User: The target is phosphoglycolate phosphatase from Granulosicoccus: MELVAIDLDGTLVDSVKDLHQAVNTMQAALSRHISDEDDVRHWVGNGIERLVHRALTGDMLQNADAVLFEHAMVIFRQAYANVNGHYSSLYPGVRQGLEWMASLGVPMVMVTNKASAFSRPLLKHLAIDKYFAHQIGGDDVTAKKPSAEPLLLAASLCSATPQRSLLIGDSIADFQAARAAGFACIGVSYGYNHGRAVRSLDSNLAPDAVIDSFLELPAQFARLQRGWV
The starting binder is a nanobody: EVQLVESGGGLVQAGGSLRLSCAASGFPLSNSLSYWYRQAPGKEREWVAAISPNGKTHYADSVKGRFTISRDNSKNTVYLQMNSLKPEDTAVYYCNVEIVSSRRVVGEYWGQGTQVTVSS

Reply: Every structure and every effect on binding here is computed, not measured.

User: With each chain numbered sequentially, the binder's Lys56 sits in CDR2 and forms a salt bridge with target Glu216. Does Lys56Ile weaken predicted binding?

Reply: Yes, greatly, and the candidate has no reliably modelled pose. Putting a branched hydrophobic group beside an exposed acid is probably costly.

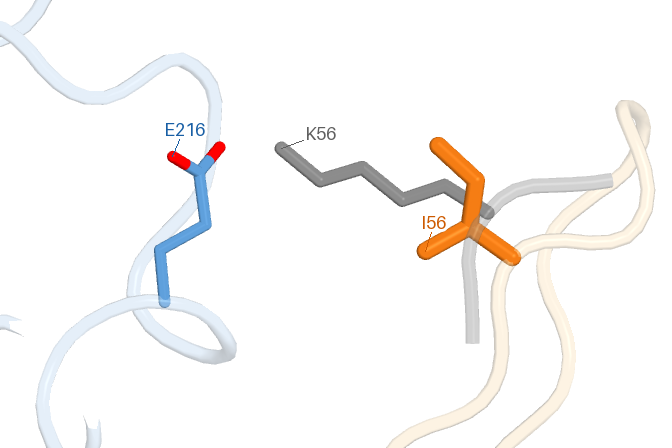
Lys56Ile near target Glu216, with the old side chain gray, the new one orange and target residues blue. Only one of the repeated predictions is pictured each time, with dashes for its possible hydrogen bonds; the text follows the consensus of the predictions, so the two can differ.

User: Binder Glu98, in CDR3, hydrogen-bonds to the target's Gln96 and Gly93 backbone. What is your verdict on Glu98Tyr: a help, a hindrance, or neither?

Reply: A large predicted hindrance. No dependable complex emerges, but a bulky ring seems unlikely to reproduce the carboxylate's hydrogen bonds.

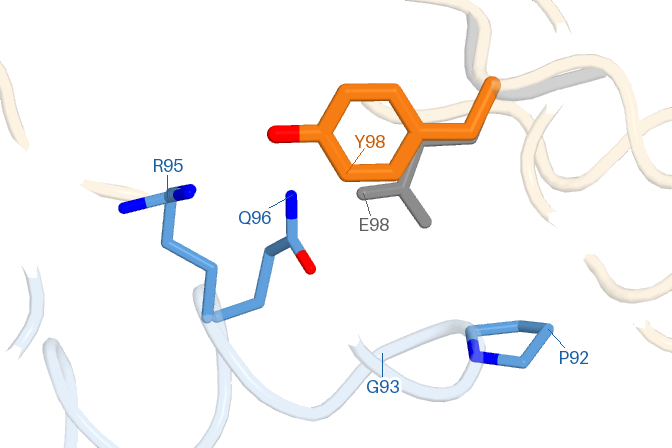
Glu98Tyr laid onto the earlier design's pose, with target Pro92, Gly93, Arg95 and Gln96.

User: Would Glu98Asp, which keeps an acid for those same two partners, hurt the binder's modelled grip?

Reply: Yes, it is expected to weaken binding. The pose is uncertain, though aspartate, one carbon shorter, may simply fail to reach.

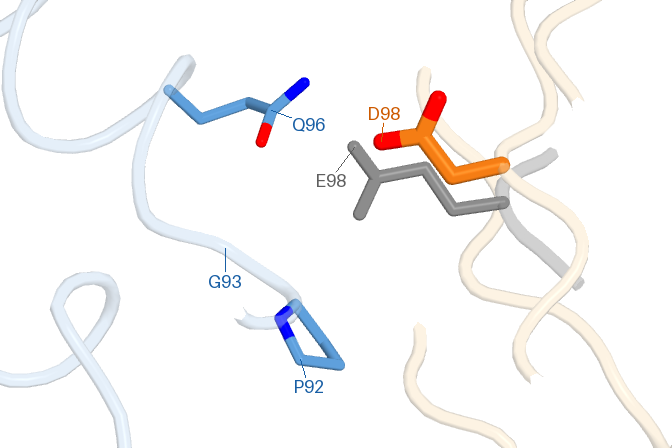
Glu98Asp with target Pro92, Gly93 and Gln96.

User: In CDR1, binder Tyr35 hydrogen-bonds to target Gln96 and rests against both it and Leu215. Does Tyr35Asp sacrifice predicted binding strength?

Reply: Yes, a great deal, and the candidate cannot be placed with confidence. A short, charged side chain is presumably a poor substitute for a ring lying against leucine.

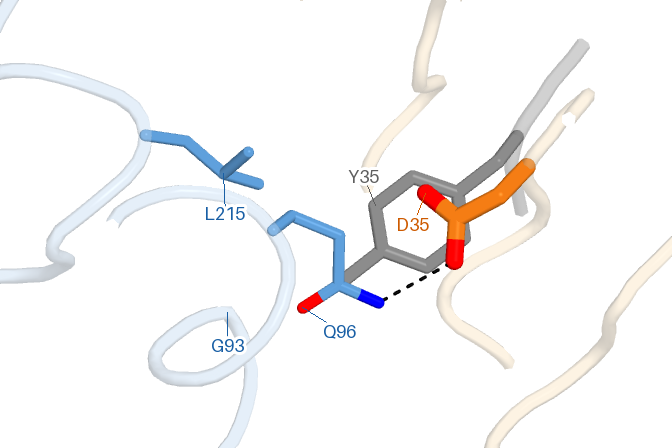
Tyr35Asp with target Gly93, Gln96 and Leu215.

User: Binder Arg103, in CDR3, lies near another positive charge, target Arg41. Does Arg103Phe enhance computed binding?

Reply: No, it reduces it. Removing the charge is apparently not enough, and without a trustworthy pose the cause stays unclear.

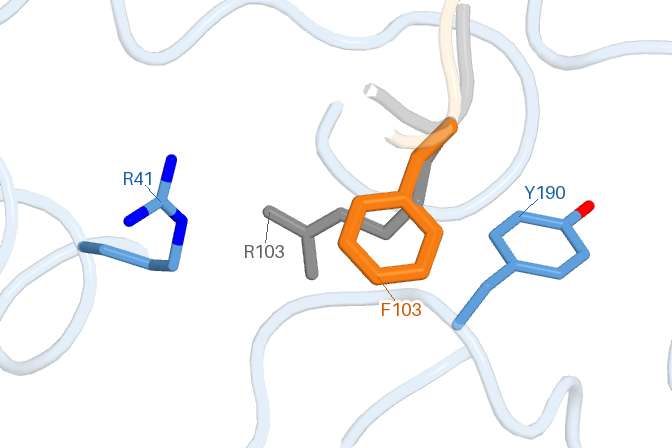
Arg103Phe with target Arg41 and Tyr190.

User: Would Lys56His, replacing the binder's salt-bridge partner for target Glu216, strengthen the predicted grip?

Reply: No, it weakens it sharply. The binder's placement is unresolved, but histidine, rigid and mostly neutral, may suit this spot poorly.

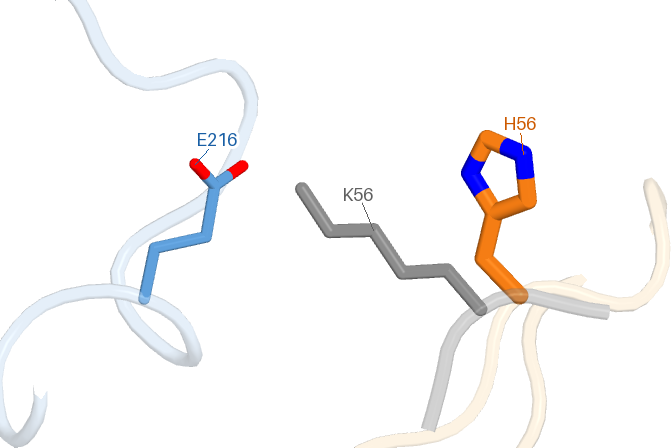
Lys56His with target Glu216.

User: Binder Ser52, in CDR2, has no lasting contact with the target. Does Ser52Glu weaken modelled binding?

Reply: No, it strengthens it, and this candidate becomes the best design so far. Glu52 only grazes target Ser213, so the contacts do not really explain the gain.

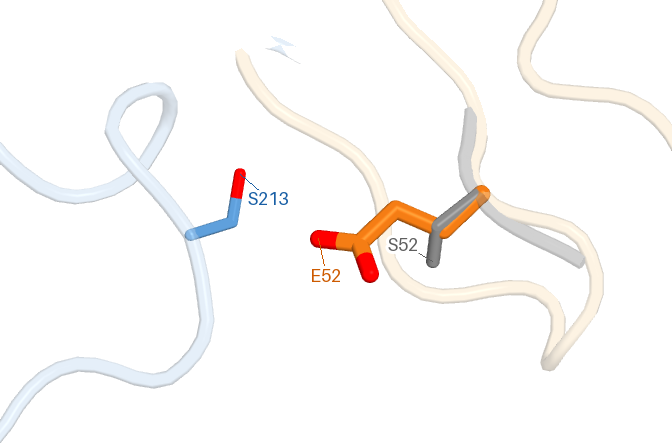
Ser52Glu with target Ser213.

User: With Glu52 carried forward, Tyr35Gln replaces the binder's ring against target Gln96 and Leu215. Is that a help, a hindrance, or neither?

Reply: A severe hindrance in the prediction, with no convincing pose. Glutamine can still make hydrogen bonds, which suggests that tyrosine's shape and reach matter too.

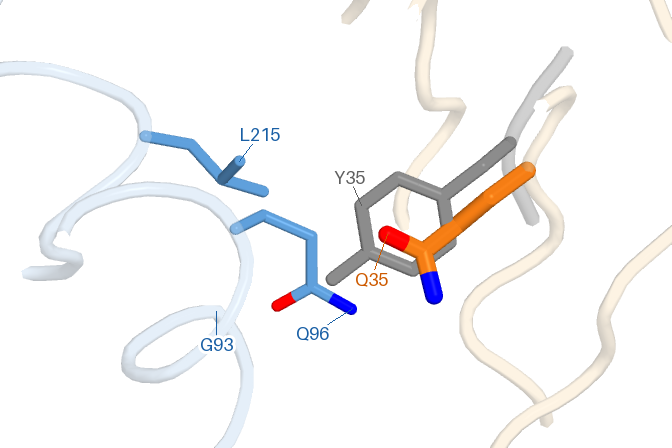
Tyr35Gln with target Gly93, Gln96 and Leu215.

User: Would Lys56Asn, changing the lysine that pairs with target Glu216, hurt the binder's expected grip?

Reply: No, binding is predicted to hold about steady, and the best design so far keeps lysine. Asn56 makes no persistent target contact, so the salt bridge looks dispensable, at least with Glu52 present. A small polar group may sit comfortably in water where isoleucine or histidine fits badly.

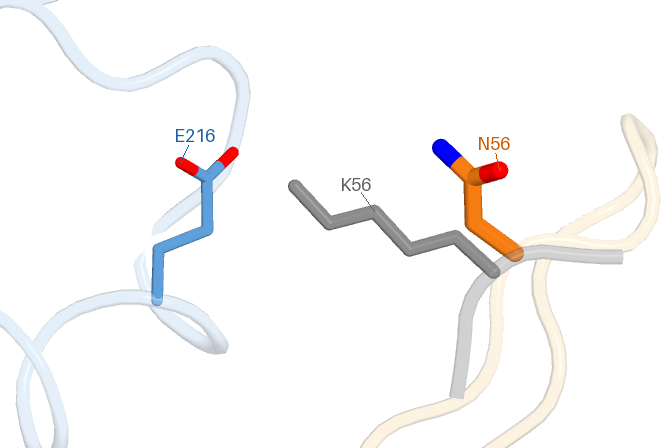
Lys56Asn with target Glu216.

User: Binder Glu52 just brushes target Ser213. Does Glu52Tyr sacrifice computed binding strength?

Reply: Yes, heavily. No reliable pose shows why, but a large ring may crowd a site that accommodates serine or flexible glutamate.

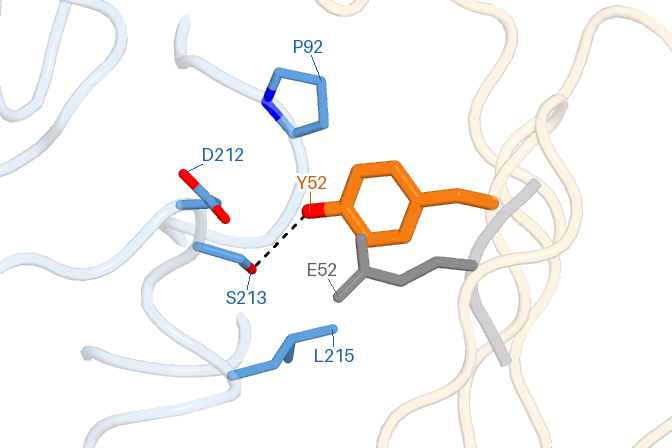
Glu52Tyr with target Pro92, Asp212, Ser213 and Leu215.

User: In the best design so far, binder Arg103 lightly contacts target Tyr91, Pro92 and Tyr190. Does Arg103Asn enhance predicted binding?

Reply: Yes, it does, and the edit is kept alongside Ser52Glu. Asn103 makes the same faint contacts, while binder Val105 gains a backbone-to-backbone hydrogen bond with target Leu90. Since phenylalanine also removes the charge yet fares worse, the benefit may come from a small polar residue letting CDR3 settle against the target's loop.

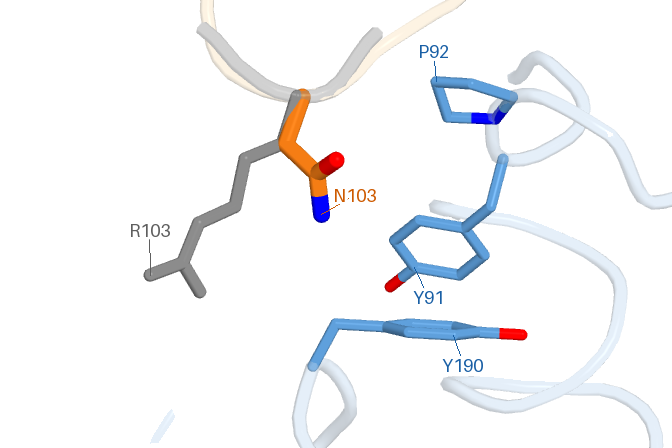
Arg103Asn with target Tyr91, Pro92 and Tyr190.

User: Binder Ser101, also in CDR3, makes no consistent target contact. Would Ser101Arg strengthen the modelled grip?

Reply: No, predicted binding stays roughly where it was, and the edit is not kept. Arg101 finds no steady partner either, probably because it faces solvent.

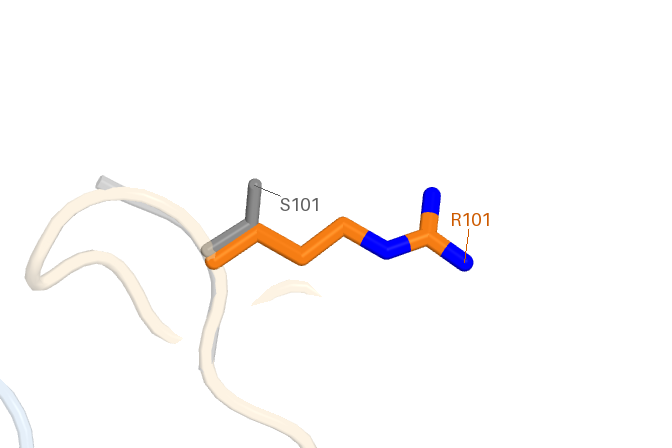
Ser101Arg, with no target residue near enough to draw.

User: Binder Leu33, in CDR1, nestles against target Pro92 and Leu215. Does Leu33Val weaken computed binding?

Reply: No, it strengthens it, so Val33 joins Glu52 and Asn103 in the best design so far. Valine only skims those two target residues, and lighter contact does not itself explain a gain. Perhaps a smaller hydrophobic group lets its neighbours fit more easily.

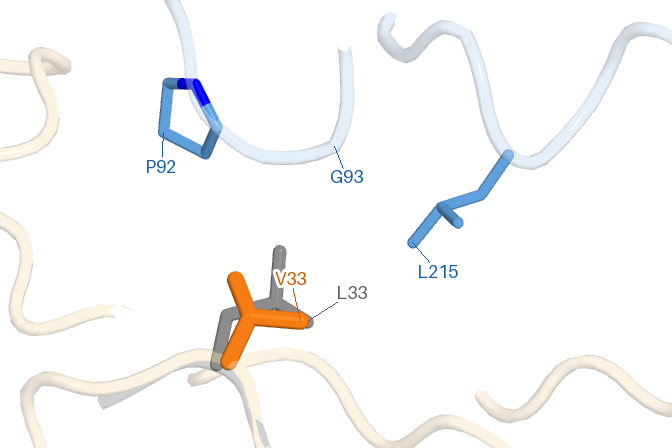
Leu33Val with target Pro92, Gly93 and Leu215.

User: Binder Tyr35 still hydrogen-bonds to target Gln96 and lies against it and Leu215. Is Tyr35His a help, a hindrance, or neither?

Reply: A predicted hindrance. His35 still lies against both but loses the hydrogen bond, and binder Tyr37 and Trp47 lose theirs to target Gln96 too. Binder Asn96 gains a hydrogen bond to that glutamine, and binder Glu98 settles against target Pro92. The shorter ring seems to preserve packing while disturbing the polar network.

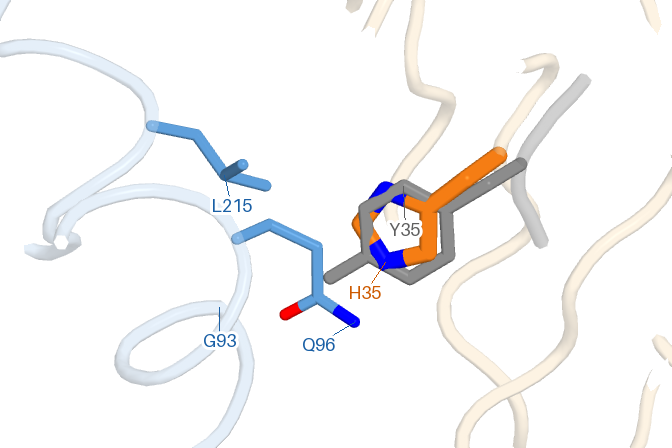
Tyr35His with target Gly93, Gln96 and Leu215.

User: Would Lys56Tyr, at the salt bridge to target Glu216, hurt the binder's modelled grip?

Reply: Yes, weaker binding is expected. Tyr56 finds no stable contact, although binder Glu52 now leans on target Leu215. Given that asparagine is tolerated, the ring's bulk is a likelier culprit than the lost charge alone.

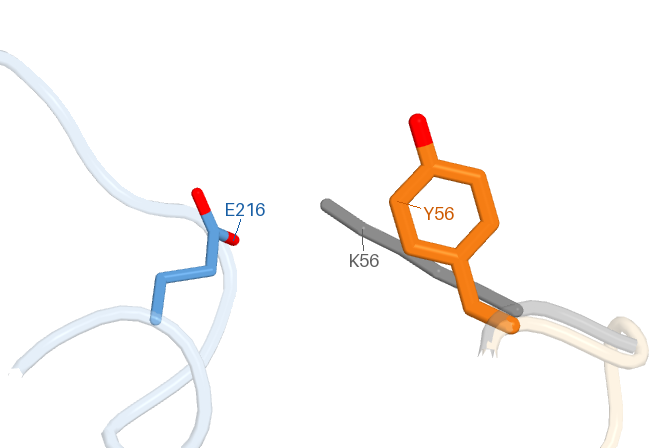
Lys56Tyr with target Glu216.

User: Does Tyr35Asn, replacing the binder's ring against target Gln96 and Leu215 with a short amide, sacrifice predicted strength?

Reply: Yes, by a wide margin. Asn35 still touches Gln96 but loses both the hydrogen bond and the Leu215 contact, and binder Trp47 loses its bond to the Gln96 backbone. The binder gains contacts elsewhere: Arg45 forms a salt bridge with target Glu99, Glu52 meets target Leu215, and Glu98 hydrogen-bonds to target Gln96. These apparently cannot make up for the tyrosine.

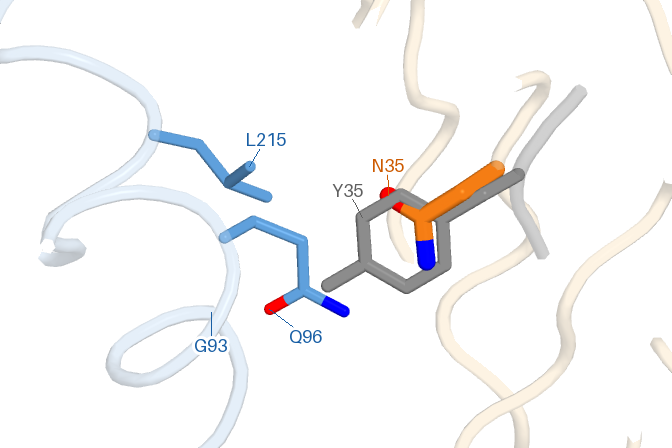
Tyr35Asn with target Gly93, Gln96 and Leu215.

User: Which design is best overall?

Reply: Leu33Val/Ser52Glu/Arg103Asn, which has a confidently modelled interface and is predicted to bind far better than the start: EVQLVESGGGLVQAGGSLRLSCAASGFPLSNSVSYWYRQAPGKEREWVAAIEPNGKTHYADSVKGRFTISRDNSKNTVYLQMNSLKPEDTAVYYCNVEIVSSNRVVGEYWGQGTQVTVSS

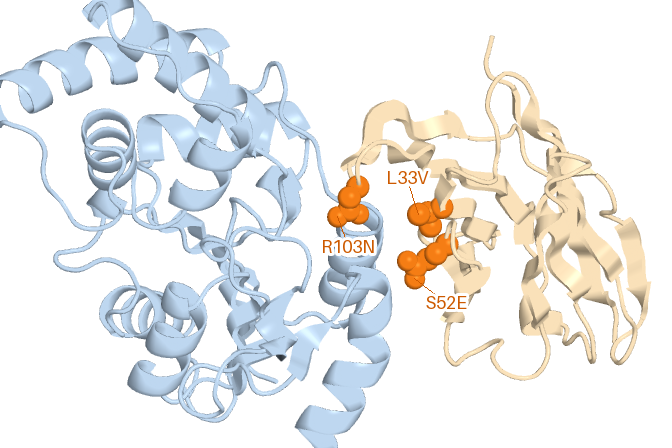
The whole final complex, with the target pale blue, the binder pale orange and the side chains changed by Leu33Val/Ser52Glu/Arg103Asn as orange spheres.

User: What does this target want from a binder?

Reply: The predictions favor aromatic side chains that both pack and hydrogen-bond against its helices. Binder Tyr35 and framework Tyr37 and Trp47 all bond to target Gln96, with Tyr37 also engaging target Glu99, while binder Tyr35, Trp47 and His58 cover target Leu215. Of these, only position 35 is varied, and tyrosine beats every replacement tried.

Along the target's loop, they favor a full-length glutamate at binder position 98, reaching the target's Gly93 backbone. Binder Val100 and Val105 offer hydrophobic surface to target Pro92, and Val105 adds backbone hydrogen bonds to target Ser89 and Leu90. Binder Arg104 forms a salt bridge with target Asp14, rests against Lys17, and bonds to Ser89 and the Tyr87 backbone.

Around that core, they favor a binder with compact valine at 33, glutamate at 52, asparagine at 103, and lysine or asparagine at 56. They disfavor shortening Glu98, placing isoleucine at 56, and introducing the aromatic rings tried at 52, 56, 98 and 103.